# Mutating a minibinder against an archaeal EVE domain-containing protein

The target was an EVE domain-containing protein from unclassified Candidatus Bathyarchaeota.

Target sequence: MNERYAFIIMIKEKWWNEFRRLNRSGRTTHCYVQGGWAPPKNAKLLFFYVVRPIGEIQGYAEFIERKVGKMEALWKEYRDESCLSDEQYDDLMRGRLNVTFIRFENLWEASKPIPLNNILMLLGINRMSRKGFYIDKVTADKLIEVME

Starting minibinder, the first template: QKRLARVIFKIARRAMKLAQSGKGRKKVKKFAKKVAKAVKKGEDLSPLLRKAHRIYNKLMAKAQKAEQ

Here is the predicted structure of the unmutated complex.
């Protein structure tokens, strides 16, 4: 059993909406940027929990890879996959020794977003972690079925 | 696997509605037949789900550009 088959990643509504818009316009590969070190190191799928006030999983994607490195070097290579402007990136990452780029593709928006209470019940947990969660394939398949 | 098959077929039906050409519709029909065969054989459907998403996303992107 692969206990790290998928990862539930936390995202603000603003950035989720930008990725949705970019994906609908034809961009297929995307990159989510976080300061410092951030999970997942590896997975098959990413599930996007859009934080409060939304509080729902609103979609998922195929994980490509995690890149951790220097702010300027990673931006030079992957900025076209981000949803951030140069100014936003500089503001958000300023002063960080390292940044984490989570590359993903094949973004799928849920037909039926999964509210927090249902997520907690399906996962058997009491609260969402700010750092996210690894989940196994059985759980990932359940999330996909519910959101269809 | 039966639940995953239902999801894949639902996506294929949505993709058919998005298709703007006979070529696009034929591709979706061929894909649906491939899924049906994989279900009958008991094959792992995860790669087919990912293919369904790619087909749908490509057709959605074409539909968006056509409206611009």
């Amino acid at each position: 059993m692969n206990e790290r088959y998928a990862f539930i990643i936390m995202i603000k509504e603003k950035w989720w909406n930008e990725f949705r818009r970019l994906n609908r316009s034809g961009r297929t590969t995307h990159c989510y940027v976080q300061g410092g070190w951030a999970p997942p190191k590896n997975a098959k799928l990413l599930f996007f929990y859009v934080v409060r006030p939304i509080g729902e999983i609103q979609g998922y994607a195929e994980f490509i890879e995690r890149k951790v490195g220097k702010m300027e070097a990673l931006w030079k290579e992957y900025r076209d996959e981000s949803c951030l402007s140069d100014e936003q990136y500089d503001d958000l990452m300023r002063g960080r020794l390292n940044v984490t780029f989570i590359r993903f593709e094949n973004l799928w928006e849920a037909s039926k977003p999964i509210p927090l209470n249902n997520i907690l019940m399906l996962l058997g947990i009491n609260r969402m972690s700010r750092k996210g969660f690894y989940i196994d394939k059985v759980t990932a398949d359940k999330l996909i079925e519910v959101m269809e | 696997q039966k639940r995953l098959a239902r999801v894949i077929f639902k996506i294929a039906r949505r993709a058919m509605k998005l298709a703007q050409s006979g070529k696009g519709r034929k591709k979706v029909k061929k894909f649906a037949k491939k899924v049906a065969k994989a279900v009958k054989k008991g094959e792992d459907l995860s790669p087919l789900l990912r293919k369904a998403h790619r087909i749908y996303n490509k057709l959605m992107a074409k539909a968006q550009k056509a409206e611009q």

All structures and effects on binding described here came from computation, not from measurement.

## Trial 1: L49D

In the L49D variant, binding to the target was predicted to be far weaker than in the template. L49, on the binder's third helix, had only grazed target residues Y60 and I144, yet with aspartate there the binder could not be placed reliably. A carboxylate is costly to strip of water, and these largely nonpolar neighbours probably offered little in return. The template kept L49.

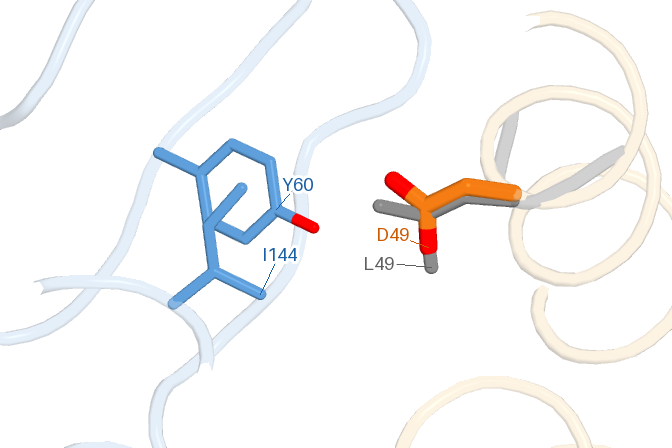
L49D laid onto the template's pose, with the old side chain in gray, the new one in orange and target residues Y60 and I144 in blue. Throughout, dashed lines are the polar contacts of just the one model drawn; only those that persist from model to model count as bonds in the text.

## Trial 2: V7L

Given V7L, the variant was expected to roughly equal the template in binding the target. V7, on the binder's first helix, rested against target E148, and leucine did the same. The extra carbon found no new partner, which may be why it made so little difference. V7 stayed.

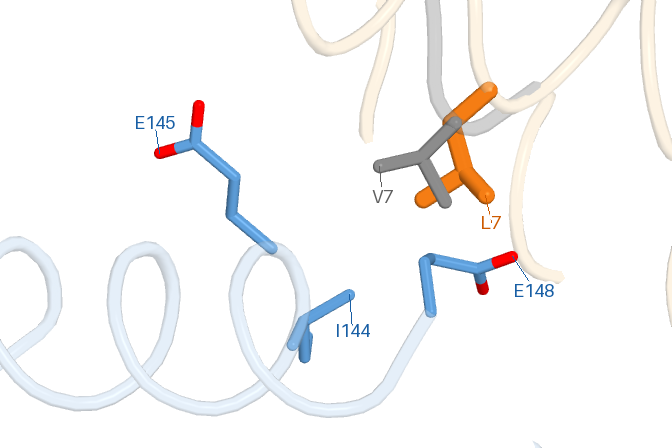
V7L beside target residues I144, E145 and E148.

## Trial 3: R50E

With R50E, predicted binding to the target was far poorer. R50, on the binder's third helix, had lain against target E62 while its backbone formed a hydrogen bond to target N106. The glutamate variant had no dependable binding position. Placing a negative charge next to E62 plausibly caused repulsion, and the mutation was dropped.

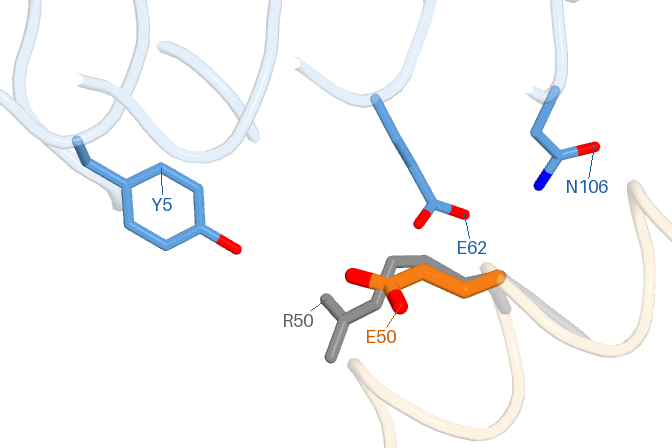
R50E laid onto the template's pose, with target residues Y5, E62 and N106.

## Trial 4: R14V

Relative to the template, R14V made the design a poorer predicted binder. R14, on the binder's first helix, had only brushed target W108, and with valine the arrangement of the complex became uncertain. So light a contact did not explain the loss well, although valine lacks both the reach and the charge of arginine. R14 was retained.

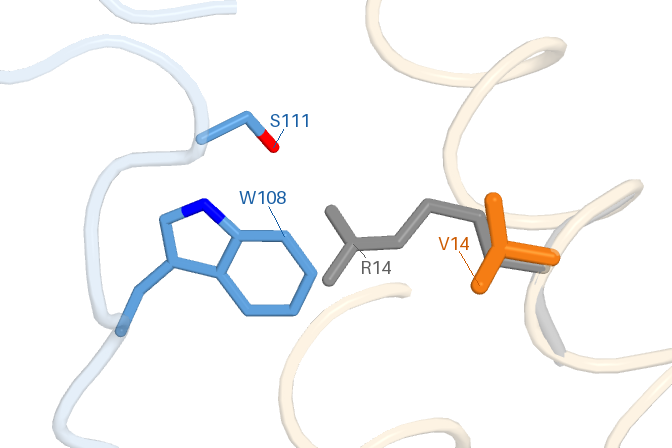
R14V near target residues W108 and S111.

## Trial 5: S46R

In the S46R variant, modelled binding was about as strong as in the template. S46, on the binder's third helix, had formed a hydrogen bond with target K137. Arginine instead lay along target K137 and D141, bringing its positive charge close to that of the lysine. The added contact may have offset the lost hydrogen bond and the repulsion. The template was unchanged.

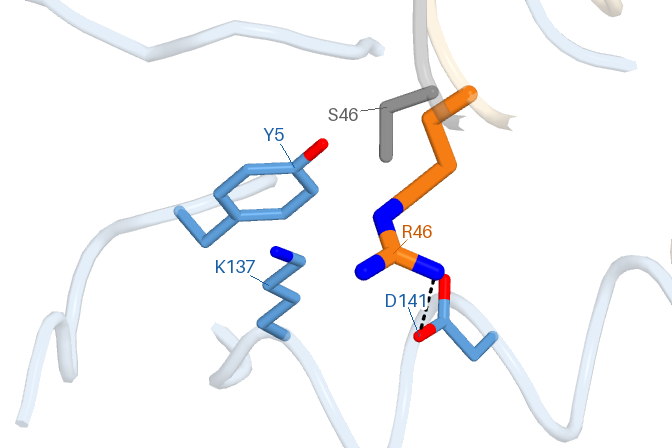
S46R with target residues Y5, K137 and D141.

## Trial 6: L49A

Given L49A, the variant was expected to bind about as well as the template. Alanine kept a faint contact with target Y60 but no longer reached I144. Elsewhere, binder L4 settled against target E145, and binder R50 came near the like charge of target K44. Leucine's bulk thus seemed dispensable, suggesting that aspartate had suffered from its polarity more than its size. L49A was not carried forward.

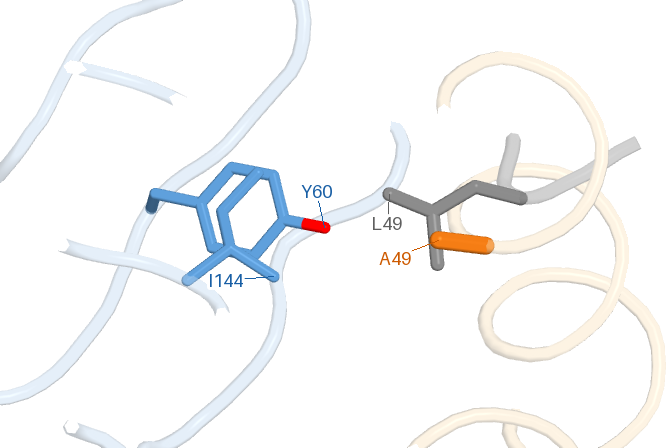
L49A opposite target residues Y60 and I144.

## Trial 7: H53F

Once H53F was made, computed binding to the target was far poorer. H53, on the binder's third helix, had nestled against target Y60 and W108 and formed a hydrogen bond to Y60. No convincing complex emerged with phenylalanine. Its ring is larger and has no nitrogen for hydrogen bonding, so the lost bond, crowding or both could have been responsible. H53 stayed.

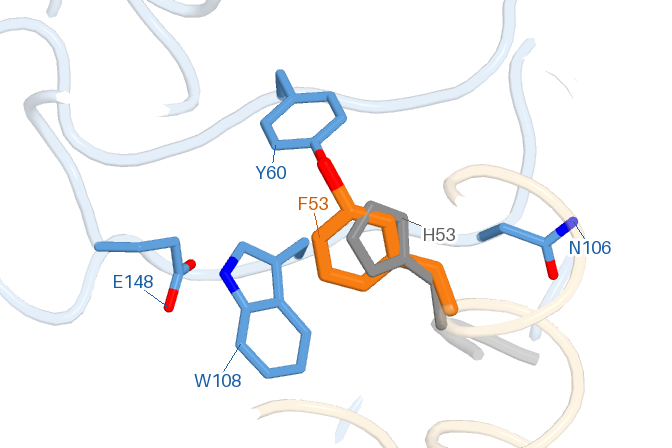
H53F among target residues Y60, N106, W108 and E148.

## Trial 8: L49H

Compared with the template, L49H gave a far poorer binder in the predictions. Where leucine had lightly met target Y60 and I144, histidine left the binder without a well-defined placement. Taken with aspartate and alanine, this suggested that binder position 49 accepted aliphatic side chains of different sizes but was ill suited to a charged group or a polar ring. The mutation was discarded.

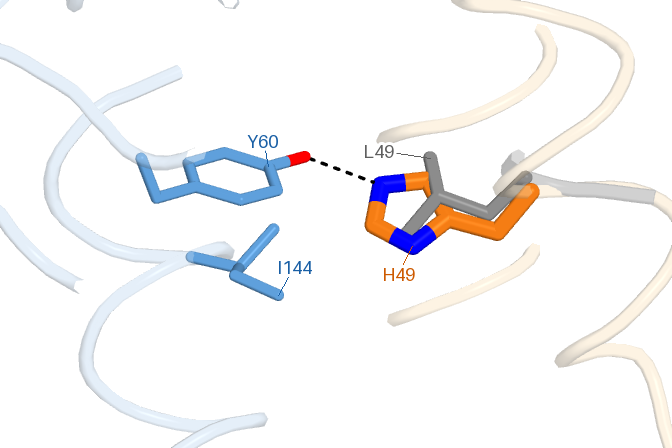
L49H next to target residues Y60 and I144.

## Trial 9: R50F

In the R50F variant, binding was predicted to be far stronger than in the template. Phenylalanine preserved both the contact with target E62 and the hydrogen bond from the binder's backbone to target N106, and it also pressed against target L45.

Covering that leucine with a hydrophobic ring was the likely source of the gain. A positive charge was evidently not required here, which fitted the idea that R50E had been hurt by the acid it introduced. The R50F variant became the template.

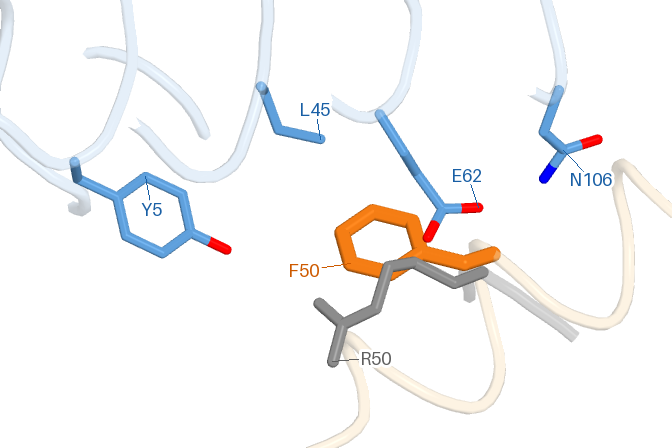
R50F with target residues Y5, L45, E62 and N106.

## Trial 10: Q64V

Given Q64V, the variant was expected to surpass the R50F template in binding the target. Q64, near the end of the binder's third helix, had leaned on target R24, whereas valine only skimmed R24 and S25. These lighter contacts did not account for the improvement. The mutation was kept, making R50F+Q64V the template.

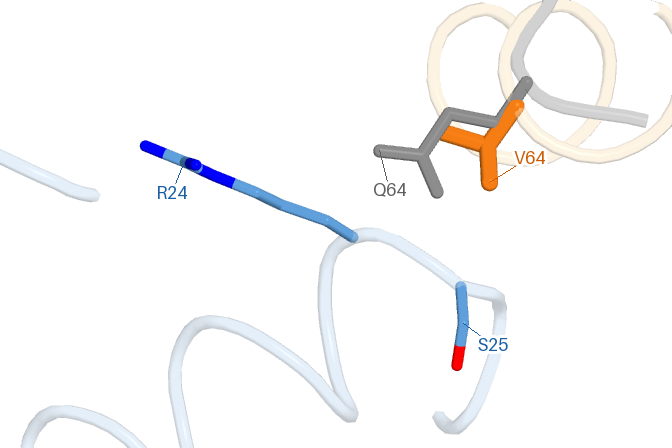
Q64V beside target residues R24 and S25.

## Trial 11: A32L

With A32L added, predicted binding was comparable to that of the template. Position 32 lay on the binder's second helix, where neither alanine nor leucine made lasting contact with the target. The extra hydrophobic surface presumably had nothing on the target to cover, and the template kept A32.

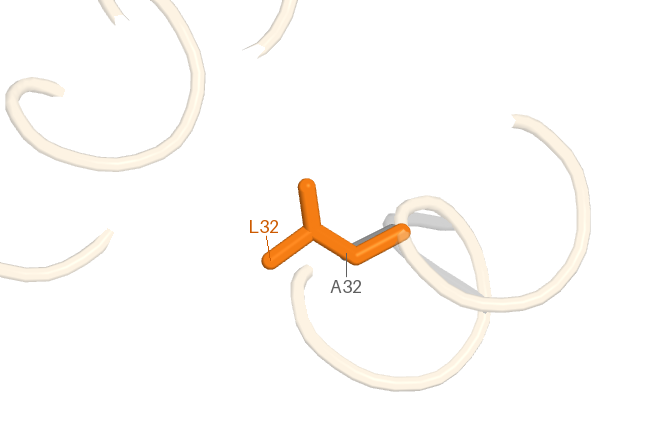
A32L, with no target residue close enough to be drawn.

## Trial 12: Y56F

Relative to the template, Y56F made the design a roughly equivalent binder in the model. Both rings, on the binder's third helix, sat against target W108, so the tyrosine hydroxyl appeared to add little. A salt bridge that the template by now made between binder R14 and target E148 was lost without evident cost. Y56F was not adopted.

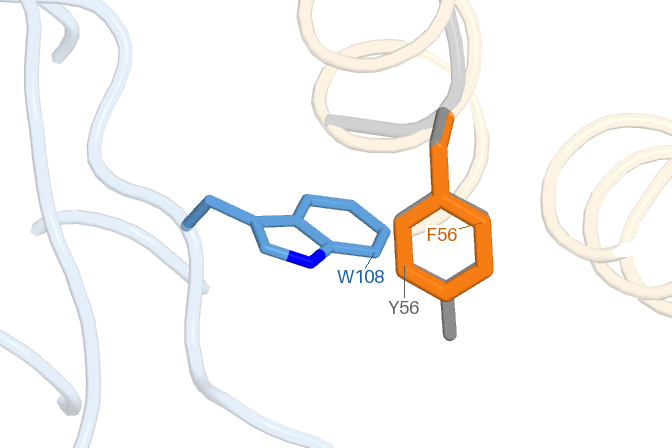
Y56F alongside target residue W108.

## Trial 13: V7F

In the V7F variant, computed binding was far weaker than in the template. Phenylalanine kept valine's contact with target E148 and also reached E145, but other residues on the binder's first helix lost their hold. Binder K10 gave up its hydrogen bond to the backbone of target E148, and binder R14 lost its hydrogen bond to target S111 and its salt bridge with E148.

Since leucine had been tolerated, the larger, rigid ring may have pushed this helix out of position. A mutation could therefore gain contact locally while costing more further along the helix. V7 remained.

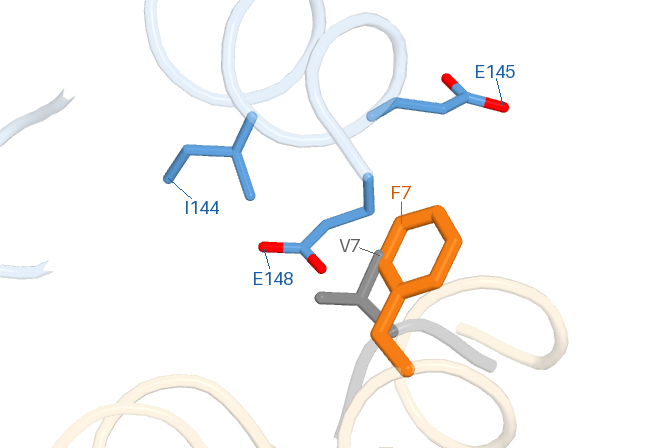
V7F near target residues I144, E145 and E148.

## Trial 14: A61Y

Given A61Y, the variant was expected to fall short of the template in binding the target. A61, on the binder's third helix, had made only glancing contact with target R24, S25 and G26, while tyrosine lay more fully against S25 and G26. The contacts gave no clear reason for the decline, though a bulky ring may have fitted awkwardly so near the target's backbone. A61 was kept.

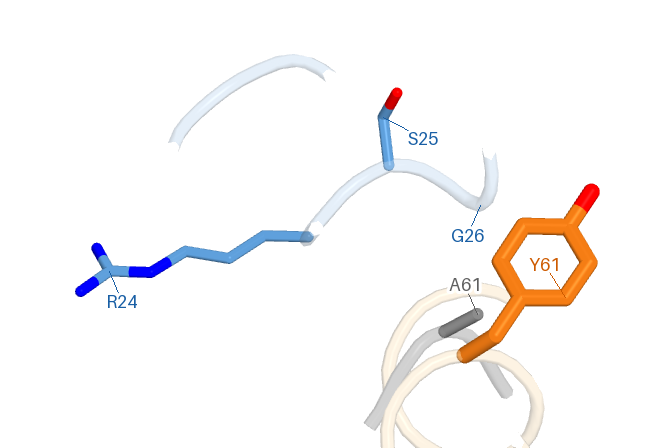
A61Y with target residues R24, S25 and G26.

## Trial 15: H53F

When H53F was made in the R50F+Q64V template, predicted binding was again far poorer. Histidine had still formed its hydrogen bond to target Y60 and fitted against Y60 and W108, and phenylalanine again left the binder's position unresolved. The gains elsewhere on the helix had apparently not relieved the need for this small, polar ring. H53 was retained.

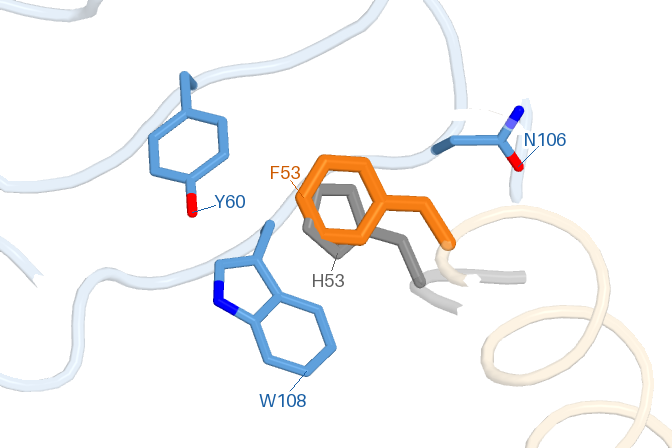
H53F beside target residues Y60, N106 and W108.

## Trial 16: M60Q

Relative to the template, M60Q gave a binder of about the same predicted strength. M60, on the binder's third helix, rested on target R24, and so did glutamine. The two side chains are similarly long and flexible, so reach may have mattered more than polarity here. The template kept M60.

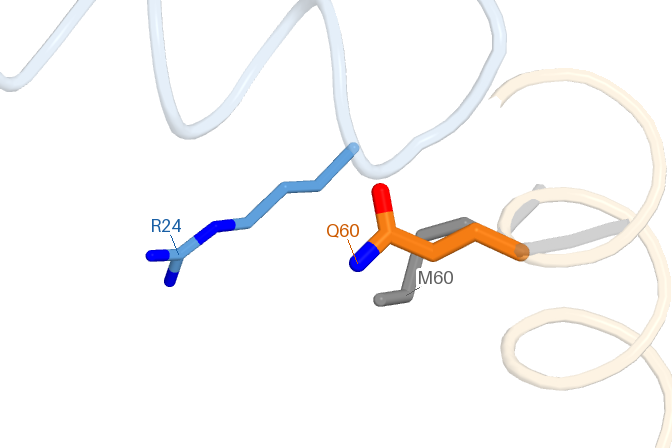
M60Q next to target residue R24.

## The final design: R50F+Q64V

The best design overall carried R50F+Q64V and was predicted to bind far better than the starting minibinder, with a confidently modelled interface.

Final sequence: QKRLARVIFKIARRAMKLAQSGKGRKKVKKFAKKVAKAVKKGEDLSPLLFKAHRIYNKLMAKAVKAEQ

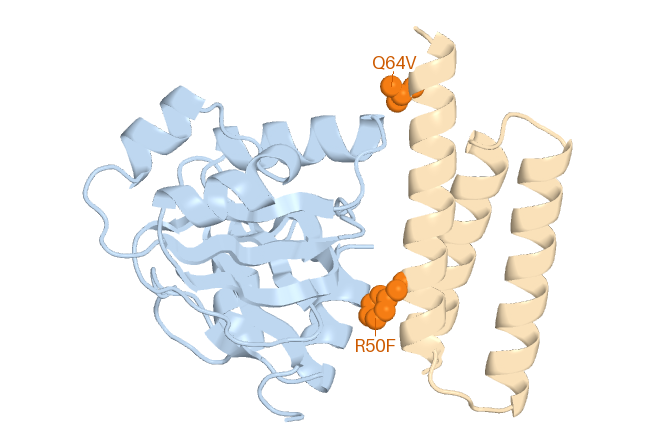
The whole final complex, with the target in pale blue, the binder in pale orange and the side chains changed by R50F+Q64V as orange spheres.

## What the predictions favored for this target

The binder's third helix carried most of the modelled interface. The predictions favored phenylalanine at position 50, which in the final design lay against target K44, L45 and E62, and histidine at 53, against target Y60 and W108 with a hydrogen bond to Y60. They also preferred valine to glutamine at 64, for reasons the contacts left open. Binder R54 formed a salt bridge with target E62, and binder N57 made hydrogen bonds to target N106 and the backbone of L107, but neither was tested by mutation.

Other positions on that helix allowed some choice: an aliphatic leucine or alanine at 49, an aromatic tyrosine or phenylalanine at 56, a flexible methionine or glutamine at 60, and serine or arginine at 46.

The first helix supplied the rest, with binder R3 paired with target E145, binder K10 bonded to the backbone of target E148 and binder I11 against target W108. Here the predictions favored a moderately sized aliphatic residue at 7 and arginine over valine at 14, where the final design reached target W108, S111 and E148.

The predictions argued most strongly against glutamate at binder position 50, aspartate or histidine at 49, and phenylalanine at 53 or 7, and less strongly against tyrosine at 61. Among the aromatic rings introduced, the one that improved predicted binding reached a hydrophobic target residue while leaving the existing hydrogen bond at its position intact.